# Designing a minibinder against a chromosome partitioning ATPase

The target is a chromosome partitioning ATPase: MVKEDPDCKVISFINMKGGVGKTTLCINTADNLAQDGNKILIIDMDPQFNATQALLLQMQRQKTLSKNNNTSSDKVFSEDVKAELDSSKTYRKLSKEGKTIMQLFGSTDPNKNSLNIIMNFSDKIDFIPGDLELSSVVAGDTAGKESAINQYIIENGLDKKYNYVLIDCPPTWSILTHASLFASDYYIIPSKIDFYSSIGINSLQNKINEKLLNNFSYKQLSSARNKILINLGIIFSMTTGLMAENSIRQTVKNDFDSSIPIFNVEIPLIRSASTSFIFYSEVKDNSTYSNLTNGFNKFMSLLKTKLQNGNELKENEK

The starting binder is: MTIKELKEEFNFLMSAYRFILQLNSARLDTGMTEETKERIDQLFDEVEERMEEFYEKVKEHAKSQ

Structure prediction before any mutation:
């Protein structure tokens, strides 16, 4: 008979540096996988909750903006302000009602409806909102919290409900990143091309080896579940093609540990009039974005191949 | 009043709102009094009112263009 592997893959998007396009890539990966018919859960683990803001804003924009093709930039800004206002009111309500990821770290009350933190974004995509209060979890007692996300997934059968759980990790090493990776089968490292990229990524790899893979609780889980954490590799994003970047590209790539894979594609930065989040599927027919969408689609093709090969690796090691 | 200046004012308002969200997230902590919860709700109402007033200012700017 074929495999007994779980049909759910938990994937963390992680880097020790902010501003690398991690959140945008996480959400657009979810959107691409959903278009293949997969059920996706996005977990926002960043205290800055950028993924939550982007998703809520998109939900509001879909209610108000849709098919206007004759709108001035000032009217577009006016509609953007309204969408931001309405999405912020929505988040206030979620936060006030405790319907965020913070519920996993703040209480162990077994009588709570733990599924009430899962919000529907679209037909195939759900998400768990992030929470600024996660910053207090980092500062407080972290004992036992490394398994919180994994326990939540297992106890609520989410590994039987979703084909993918995508975790948008914060840009620093903490209990939040530890808990995210503890729950993960794979991780992806979005990065810019700059001199500091190798320092951050090599540091991340050292943290994973020292803090996660050597952790007693994780070794118990890994042994009991035959679980392996697979590094899917570095994906260079927000690339410019400018002289400064080109002059260091190969040096930066050579500075990484040779065991860390690098996706053979880059996702370029597009200097549009807007700095807001973009769903790549909504600009697929726009020639201004063709390099972006081509790069992203090639990344997704490579990612899906790696995920298939990862399944074969896990099967062989059982 | 330029669109750039309006965008800068918007960024300041959003920063204030995010700060109040942080205060509100502490509501899950059992130590928060009802008086404090009401004050946080009042702060939200005040910032939301200012955001609504700002939205009207942005709409008036868009009409003048």
């Amino acid at each position: 008979m074929v495999k007994e592997d779980p049909d759910c893959k938990v994937i963390s998007f992680i880097n020790m540096k902010g501003g690398v396009g991690k959140t945008t890539l996480c959400i657009n990966t979810a959107d691409n996988l959903a278009q293949d018919g997969n059920k996706i859960l996005i977990i926002d683990m960043d205290p800055q909750f950028n993924a939550t803001q982007a998703l809520l804003l998109q939900m509001q924009r879909q209610k108000t903006l849709s098919k206007n093709n004759n709108t001035s930039s000032d009217k577009v800004f006016s509609e953007d302000v309204k969408a931001e206002l309405d999405s912020s009111k929505t988040y206030r309500k979620l936060s006030k009602e405790g319907k965020t990821i913070m519920q996993l770290f703040g209480s162990t009350d077994p009588n709570k409806n733990s599924l009430n933190i899962i919000m529907n974004f679209s037909d195939k995509i759900d998400f768990i909102p992030g929470d600024l209060e996660l910053s207090s979890v980092v500062a407080g007692d972290t004992a036992g919290k490394e398994s919180a996300i994994n326990q939540y997934i297992i106890e609520n059968g989410l590994d039987k409900k979703y084909n993918y759980v995508l975790i948008d990790c914060p840009p620093t090493w903490s209990i939040l990143t530890h808990a995210s990776l503890f729950a993960s089968d794979y991780y992806i490292i979005p990065s810019k091309i700059d001199f500091y990229s190798s320092i951050g990524i090599n540091s991340l790899q050292n943290k994973i080896n020292e803090k996660l893979l050597n952790n007693f609780s994780y070794k118990q889980l890994s042994s009991a579940r035959n679980k392996i954490l697979i590094n899917l590799g570095i994906i260079f994003s927000m690339t410019t093609g400018l002289m400064a970047e080109n002059s260091i590209r190969q040096t930066v790539k050579n500075d990484f540990d040779s065991s860390i894979p690098i996706f053979n594609v880059e996702i370029p930065l597009i200097r549009s009039a807007s700095t807001s989040f973009i769903f790549y599927s909504e600009v697929k027919d726009n020639s201004t974005y063709s390099n972006l969408t081509n790069g992203f689609n090639k990344f997704m093709s490579l990612l899906k191949t790696k995920l298939q090969n990862g399944n074969e690796l896990k099967e062989n090691e059982k | 009043m330029t669109i750039k200046e309006l965008k800068e004012e918007f960024n300041f308002l959003m920063s204030a709102y995010r700060f109040i969200l942080q205060l509100n997230s502490a509501r899950l902590d059992t130590g928060m009094t009802e008086e404090t919860k009401e004050r946080i709700d009042q702060l939200f109402d005040e910032v939301e009112e200012r955001m609504e007033e700002f939205y009207e200012k942005v709409k008036e700017h868009a009409k003048s263009q």

All the structures and effects here come from computer prediction, and none has been confirmed by experiment.

## Along the target's helix

Changing the binder's valine 58 to tyrosine: good idea or bad idea for binding? Bad idea; predicted binding drops sharply. Val58, on the binder's second helix, nestles against the target's Phe77, Ser78 and Val81. With tyrosine there, no reliable bound structure emerges, so the ring is probably too large for the space. The starting design remains the baseline.

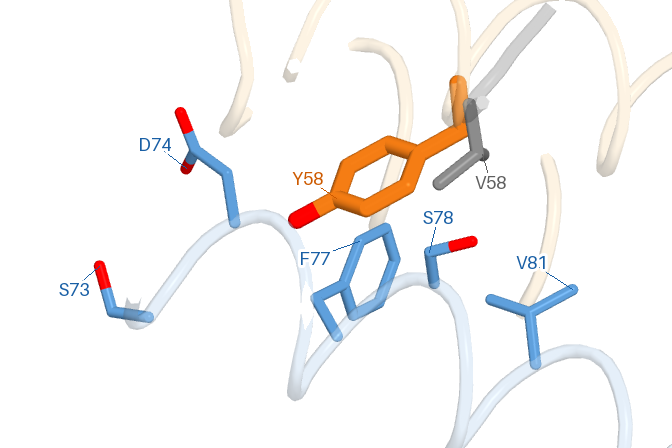
Valine 58 to tyrosine, laid onto the earlier pose near the target's Phe77, Ser78 and Val81, with the old side chain gray, the new one orange and target residues blue. Throughout, dashed lines are the polar contacts of just the one model drawn; some don't hold up in repeat predictions, and the text doesn't count them.

Is it deleterious to combine glutamate 48 to aspartate, glutamate 53 to asparagine and lysine 59 to glutamate in the binder? Yes, it is predicted to be. Glu48 lies against the target's Lys89 and forms a salt bridge with Arg92, while Glu53 has no lasting contact and Lys59 only grazes Ser78. The variant cannot be placed with confidence. Aspartate's shorter reach is a plausible cause, but any of these edits could contribute.

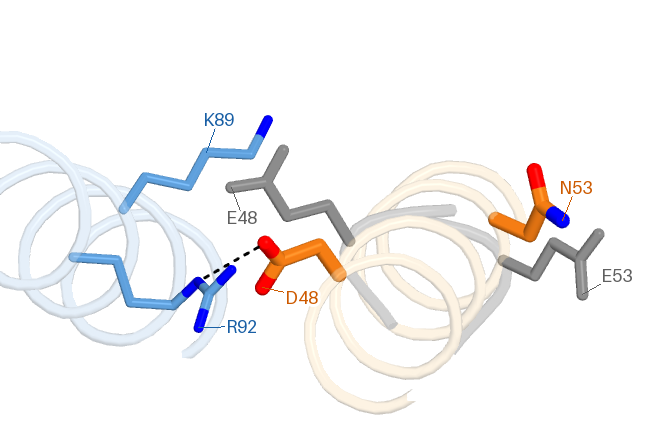
Glutamate 48 to aspartate and glutamate 53 to asparagine, with the target's Lys89 and Arg92.

Do lysine 7 to arginine, aspartate 29 to serine and phenylalanine 54 to valine together compromise binding? No, the prediction improves. On the binder's first helix, Arg7 rests on the target's Phe77 as lysine did. In the loop, Ser29 gains a hydrogen bond to the target's Glu133, where aspartate had no steady partner. On the second helix, Val54 gives up phenylalanine's contact with Val81. Removing a negative charge near Glu133 may help, though no edit can be credited alone. This variant becomes the baseline.

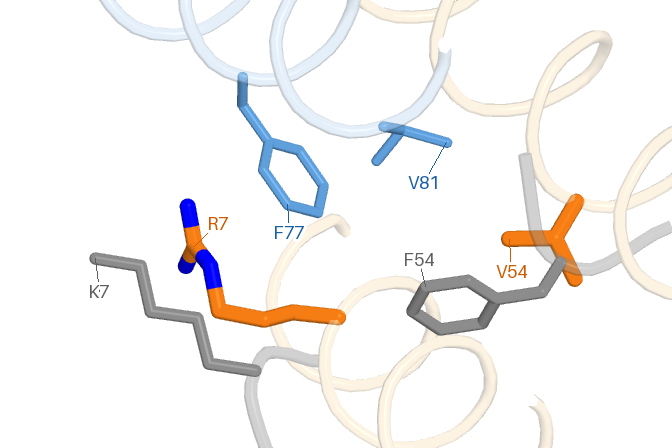
Lysine 7 to arginine and phenylalanine 54 to valine, with the target's Phe77 and Val81.

Where does methionine 51 to lysine stand relative to the baseline? Behind it in predicted binding. The binder's Met51 packs against the target's Leu85, whereas lysine forms a salt bridge with Glu84. The whole binder shifts, making new contacts with Phe77, Leu132 and Ser135 but losing some with Ser88, Tyr91 and Arg92. A charge pair seems a poor trade for hydrophobic packing here.

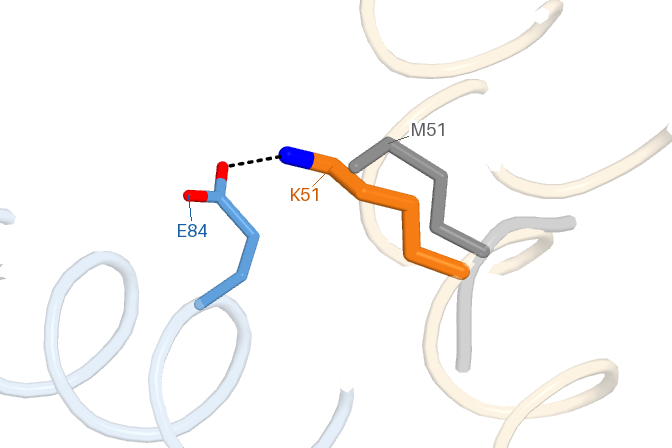
Methionine 51 to lysine by the target's Glu84, with the old binder laid onto the new pose.

True or false: isoleucine 3 to histidine, glutamate 52 to isoleucine and glutamine 65 to aspartate together would boost affinity. False; computed affinity goes down. The binder's His3 trades isoleucine's packing on Phe77 for a hydrogen bond to Asp74. Ile52 loses glutamate's salt bridge with Lys89 and most of its contact with Leu85. At the binder's tip, Asp65 brings a negative charge close to the target's Asp74, which glutamine merely brushed. Each could carry a cost, and this variant cannot separate them.

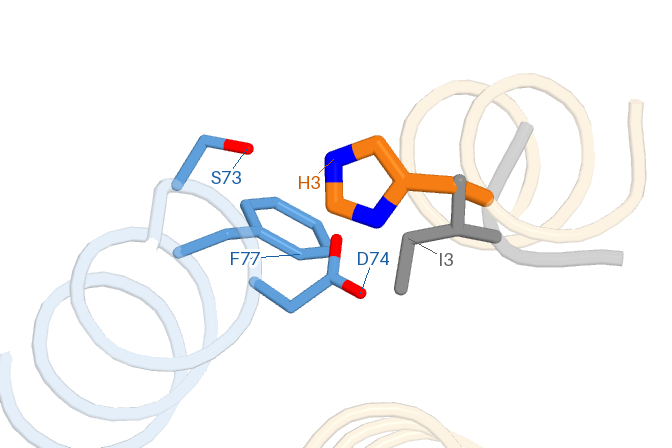
Isoleucine 3 to histidine, with the target's Asp74 and Phe77.

Does methionine 14 to lysine improve binding, or is it a liability? It improves predicted binding. Met14, on the binder's first helix, hardly reaches the target's Glu84 and Ser88, while lysine settles against Glu84. No salt bridge is modelled between them, but a positive charge probably suits that acidic neighbor. The gain comes even though the binder's Glu52 loses its bridge to Lys89. Lys14 joins the baseline.

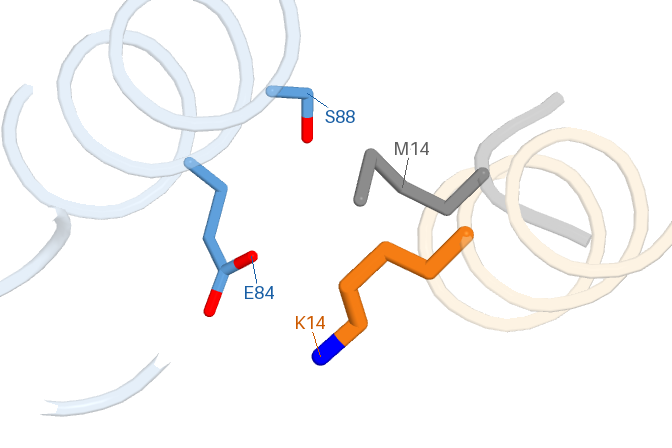
Methionine 14 to lysine, with the target's Glu84 and Ser88.

How about isoleucine 3 to methionine: good idea or bad? Neither, really. Predicted binding holds steady. Both side chains lie against the target's Asp74 and Phe77, so one hydrophobic residue appears able to stand in for the other. The baseline keeps isoleucine.

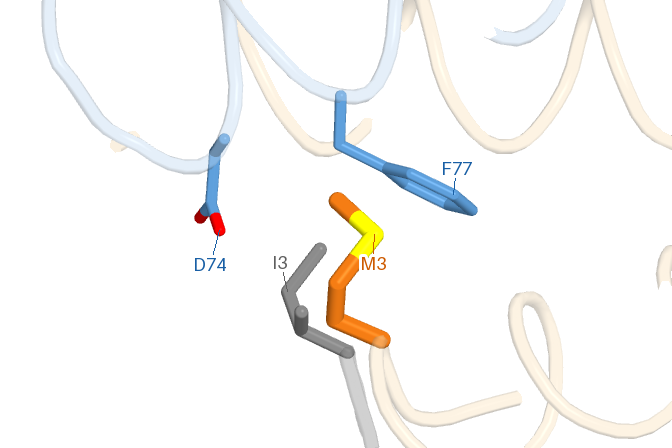
Isoleucine 3 to methionine, with the target's Asp74 and Phe77.

## Around the target's Arg92 and Glu133

Is aspartate 45 to glutamine deleterious to binding? Yes, according to the prediction. Asp45, on the binder's second helix, forms a salt bridge with the target's Arg92, and neutral glutamine finds no steady partner. The binder's Asp41 also loses its backbone hydrogen bond to that arginine. Extra packing on Phe77 and Val81 does not make up the difference, which suggests that the negative charge matters.

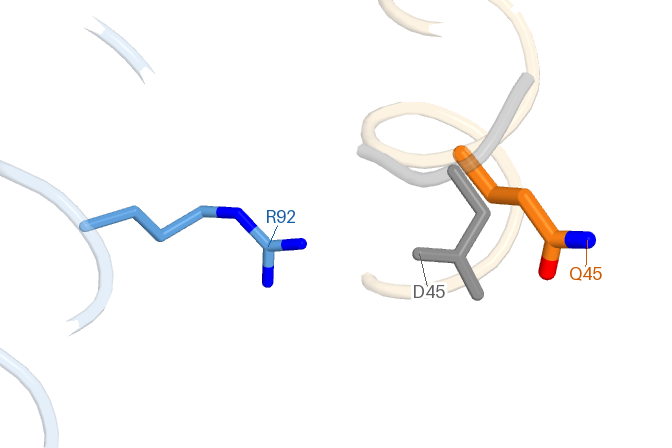
Aspartate 45 to glutamine, with the target's Arg92.

Does leucine 28 to arginine compromise binding relative to the baseline? No, it brings a large predicted improvement. Leu28, in the binder's loop, sets a greasy side chain against the target's charged Glu133. Arginine makes a salt bridge with that glutamate and a hydrogen bond to the backbone of Ser95, a chemical match that likely explains the gain. Farther off, the binder's Phe10 picks up Phe77 and its Val54 reaches Val81. Arg28 is carried forward.

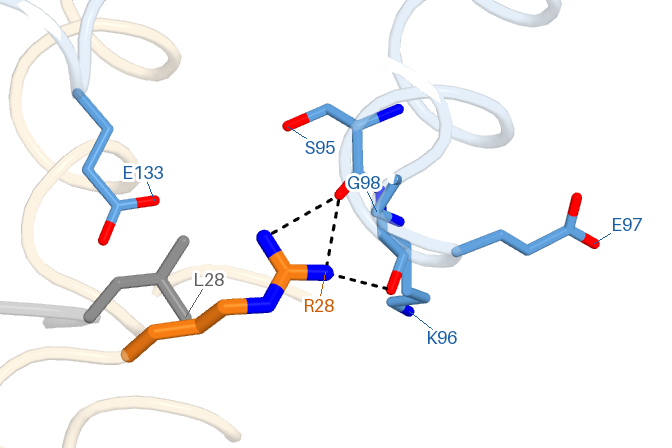
Leucine 28 to arginine, with the target's Ser95 and Glu133.

## The face opposite the binder's second helix

Where does methionine 51 to leucine stand against this baseline? Level with it in predicted binding, so methionine stays. Leucine packs on the target's Leu85 just as methionine does. Taken with the earlier lysine variant, this suggests that the position needs hydrophobic character more than one particular shape.

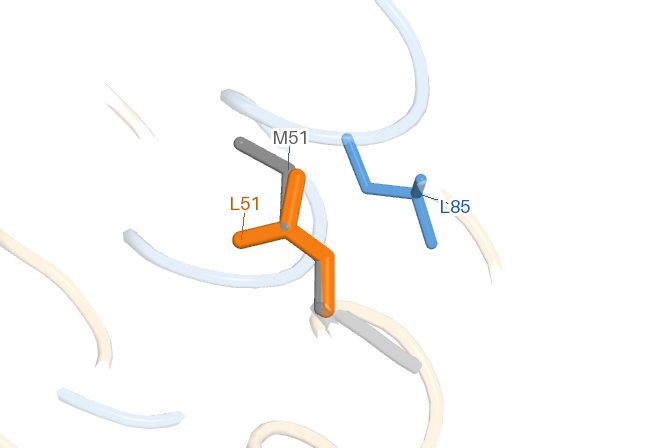
Methionine 51 to leucine, with the target's Leu85.

True or false: phenylalanine 44 to alanine would boost the binder's affinity. False; expected affinity falls. The binder's Phe44 lies against the target's Arg92, which alanine can scarcely reach. Other contacts rearrange too: the binder's Lys14 gains a salt bridge with Glu84, but its Tyr17 loses a hydrogen bond to the Ser88 backbone. The ring probably gives the arginine a broad surface to rest on.

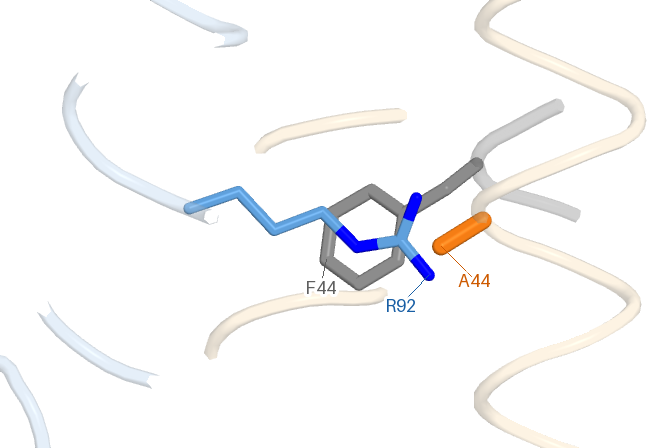
Phenylalanine 44 to alanine, with the target's Arg92.

Does tyrosine 55 to histidine improve binding, or is it a liability? Neither; it is predicted to be neutral. The binder's Tyr55 covers the target's Ser78, Val81 and Lys82. Histidine keeps those contacts and adds a hydrogen bond to Ser78, with no net benefit. Either ring seems adequate, and the baseline retains tyrosine.

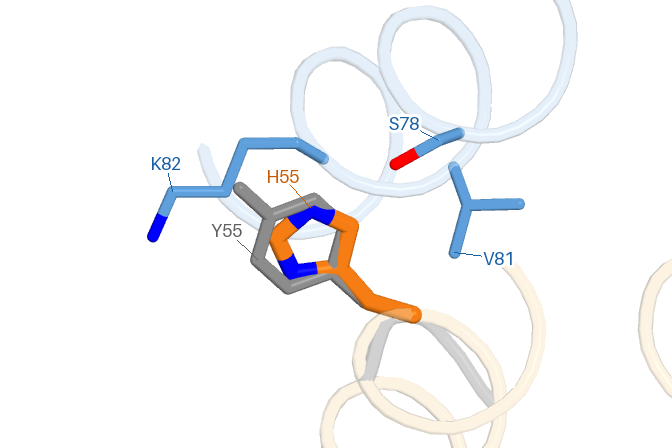
Tyrosine 55 to histidine, with the target's Ser78, Val81 and Lys82.

## Near the target's Leu132 and Ser78

Serine 25 to alanine: good idea or bad idea? Neither, as modelled binding hardly moves. Ser25, at the end of the binder's first helix, touches the target's Leu132, and alanine does the same. The hydroxyl appears dispensable in this design, though with nothing gained, serine stays.

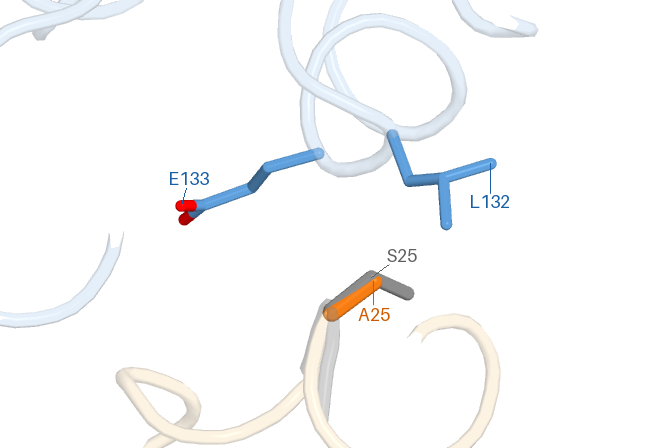
Serine 25 to alanine, with the target's Leu132 and Glu133.

Is lysine 59 to aspartate deleterious? No, it is computed to be neutral, and the baseline is unchanged. The binder's Lys59 only skims the target's Ser78, while aspartate makes a hydrogen bond to it, perhaps too exposed to water to add much. Tolerance of an acid here also hints that Glu59 was not the main problem in the earlier combined variant.

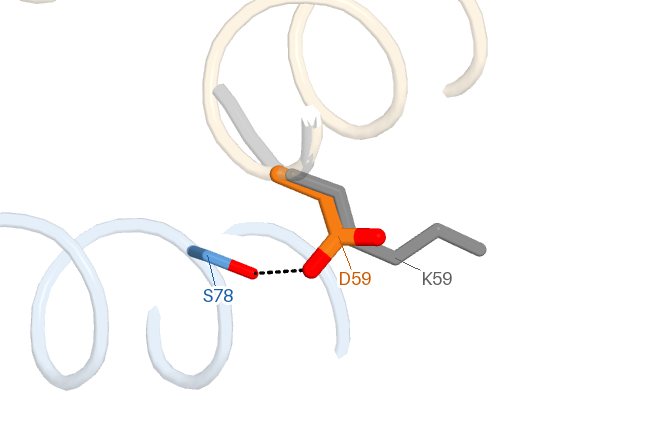
Lysine 59 to aspartate, with the target's Ser78.

## From the target's Leu85 to Ser95

Does glutamate 48 to lysine compromise binding? Yes, predicted binding falls steeply. The binder's Glu48 packs against the target's Leu85 and Lys89 and pairs with Arg92. Lysine keeps only the Lys89 contact, and the binder's Asp45 loses its own bridge to Arg92 as well. A positive charge is probably repelled by this basic patch. Together with the earlier variant containing Asp48, this suggests that charge matters here, and possibly length too.

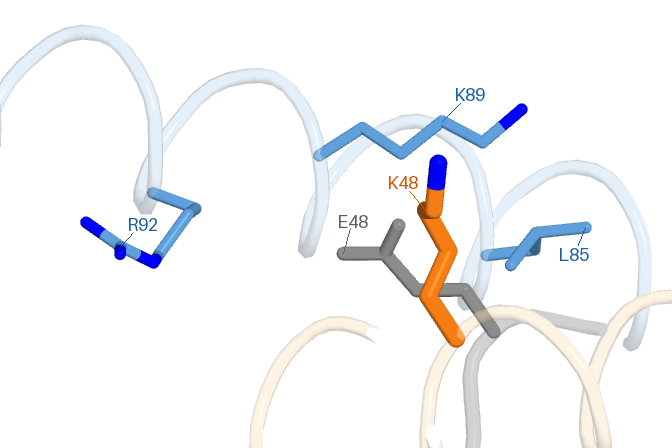
Glutamate 48 to lysine, with the target's Leu85, Lys89 and Arg92.

Where does phenylalanine 44 to glutamate stand relative to the baseline? Far behind it in predicted binding. Glutamate still lies against the target's Arg92 and even adds a salt bridge, so the local contacts do not explain the drop. Elsewhere, amid other rearrangements, the binder's Phe10 loses Phe77 and its Arg28 loses the Ser95 backbone. Since alanine also falls short, the ring itself probably matters. Another acid may also crowd the binder's Asp41, Asp45 and Glu48.

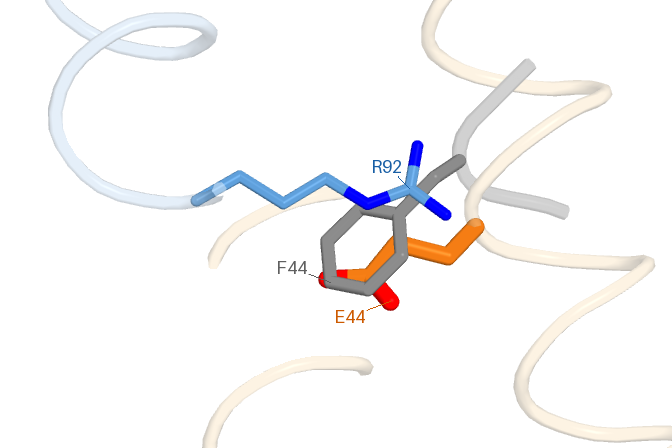
Phenylalanine 44 to glutamate, with the target's Arg92.

True or false: asparagine 24 to glutamate would boost affinity. False; predicted affinity stays level. Asn24, on the binder's first helix, makes only glancing contact with the target's Ser95, and glutamate makes none that lasts. The binder's Ser25 leaves Leu132 and its Arg28 loses the hydrogen bond to Ser95, with little effect. That hints that Arg28's salt bridge is its more valuable contact. Asparagine stays.

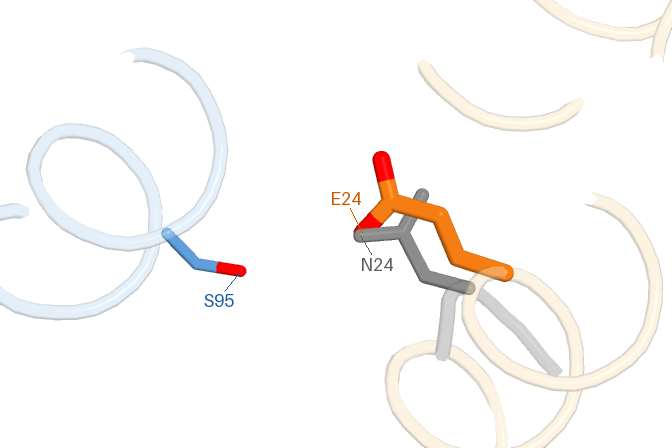
Asparagine 24 to glutamate, with the target's Ser95.

## What this target wants from a binder

The best design overall carries lysine 7 to arginine, methionine 14 to lysine, leucine 28 to arginine, aspartate 29 to serine and phenylalanine 54 to valine. Its interface is modelled with confidence, and it is predicted to bind far better than the starting design.

Its sequence is: MTIKELREEFNFLKSAYRFILQLNSARRSTGMTEETKERIDQLFDEVEERMEEVYEKVKEHAKSQ

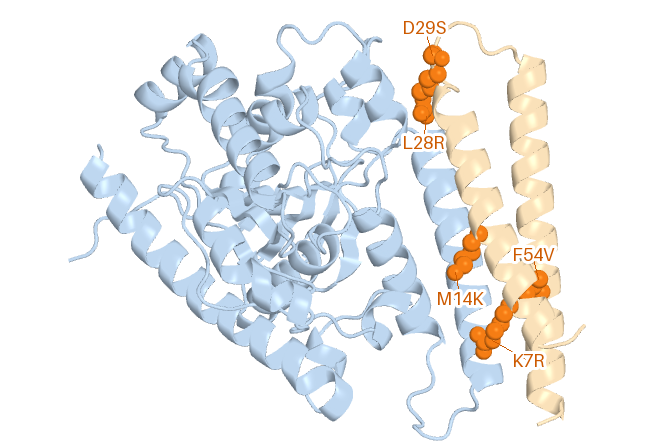
The final complex, with the target pale blue, the binder pale orange and the side chains that differ from the start as orange spheres.

The predictions favor matching the target's charges patch by patch. Its Glu133 suits an arginine at binder position 28, and its Glu84 a lysine at 14. Its Arg92 is best met by the binder's acidic Asp41, Asp45 and Glu48, with the ring of Phe44 alongside.

Along the target's helix, the predictions favor packing of the right size: a compact valine at binder position 58, methionine or leucine at 51, tyrosine or histidine at 55, and isoleucine or methionine at 3. The binder's Phe10 and Leu21 add hydrophobic contacts, and its Tyr17 and Arg18 add hydrogen bonds, although no variant tests these residues. Positions 24, 25 and 59 look more forgiving.

The modelled results argue against a bulky ring at binder position 58, lysine at 48 or 51, losing the charge at 45, and giving up the ring at 44. They also caution against judging an edit by a new hydrogen bond or salt bridge alone, since neither is expected to make up for the loss of a well-packed side chain here.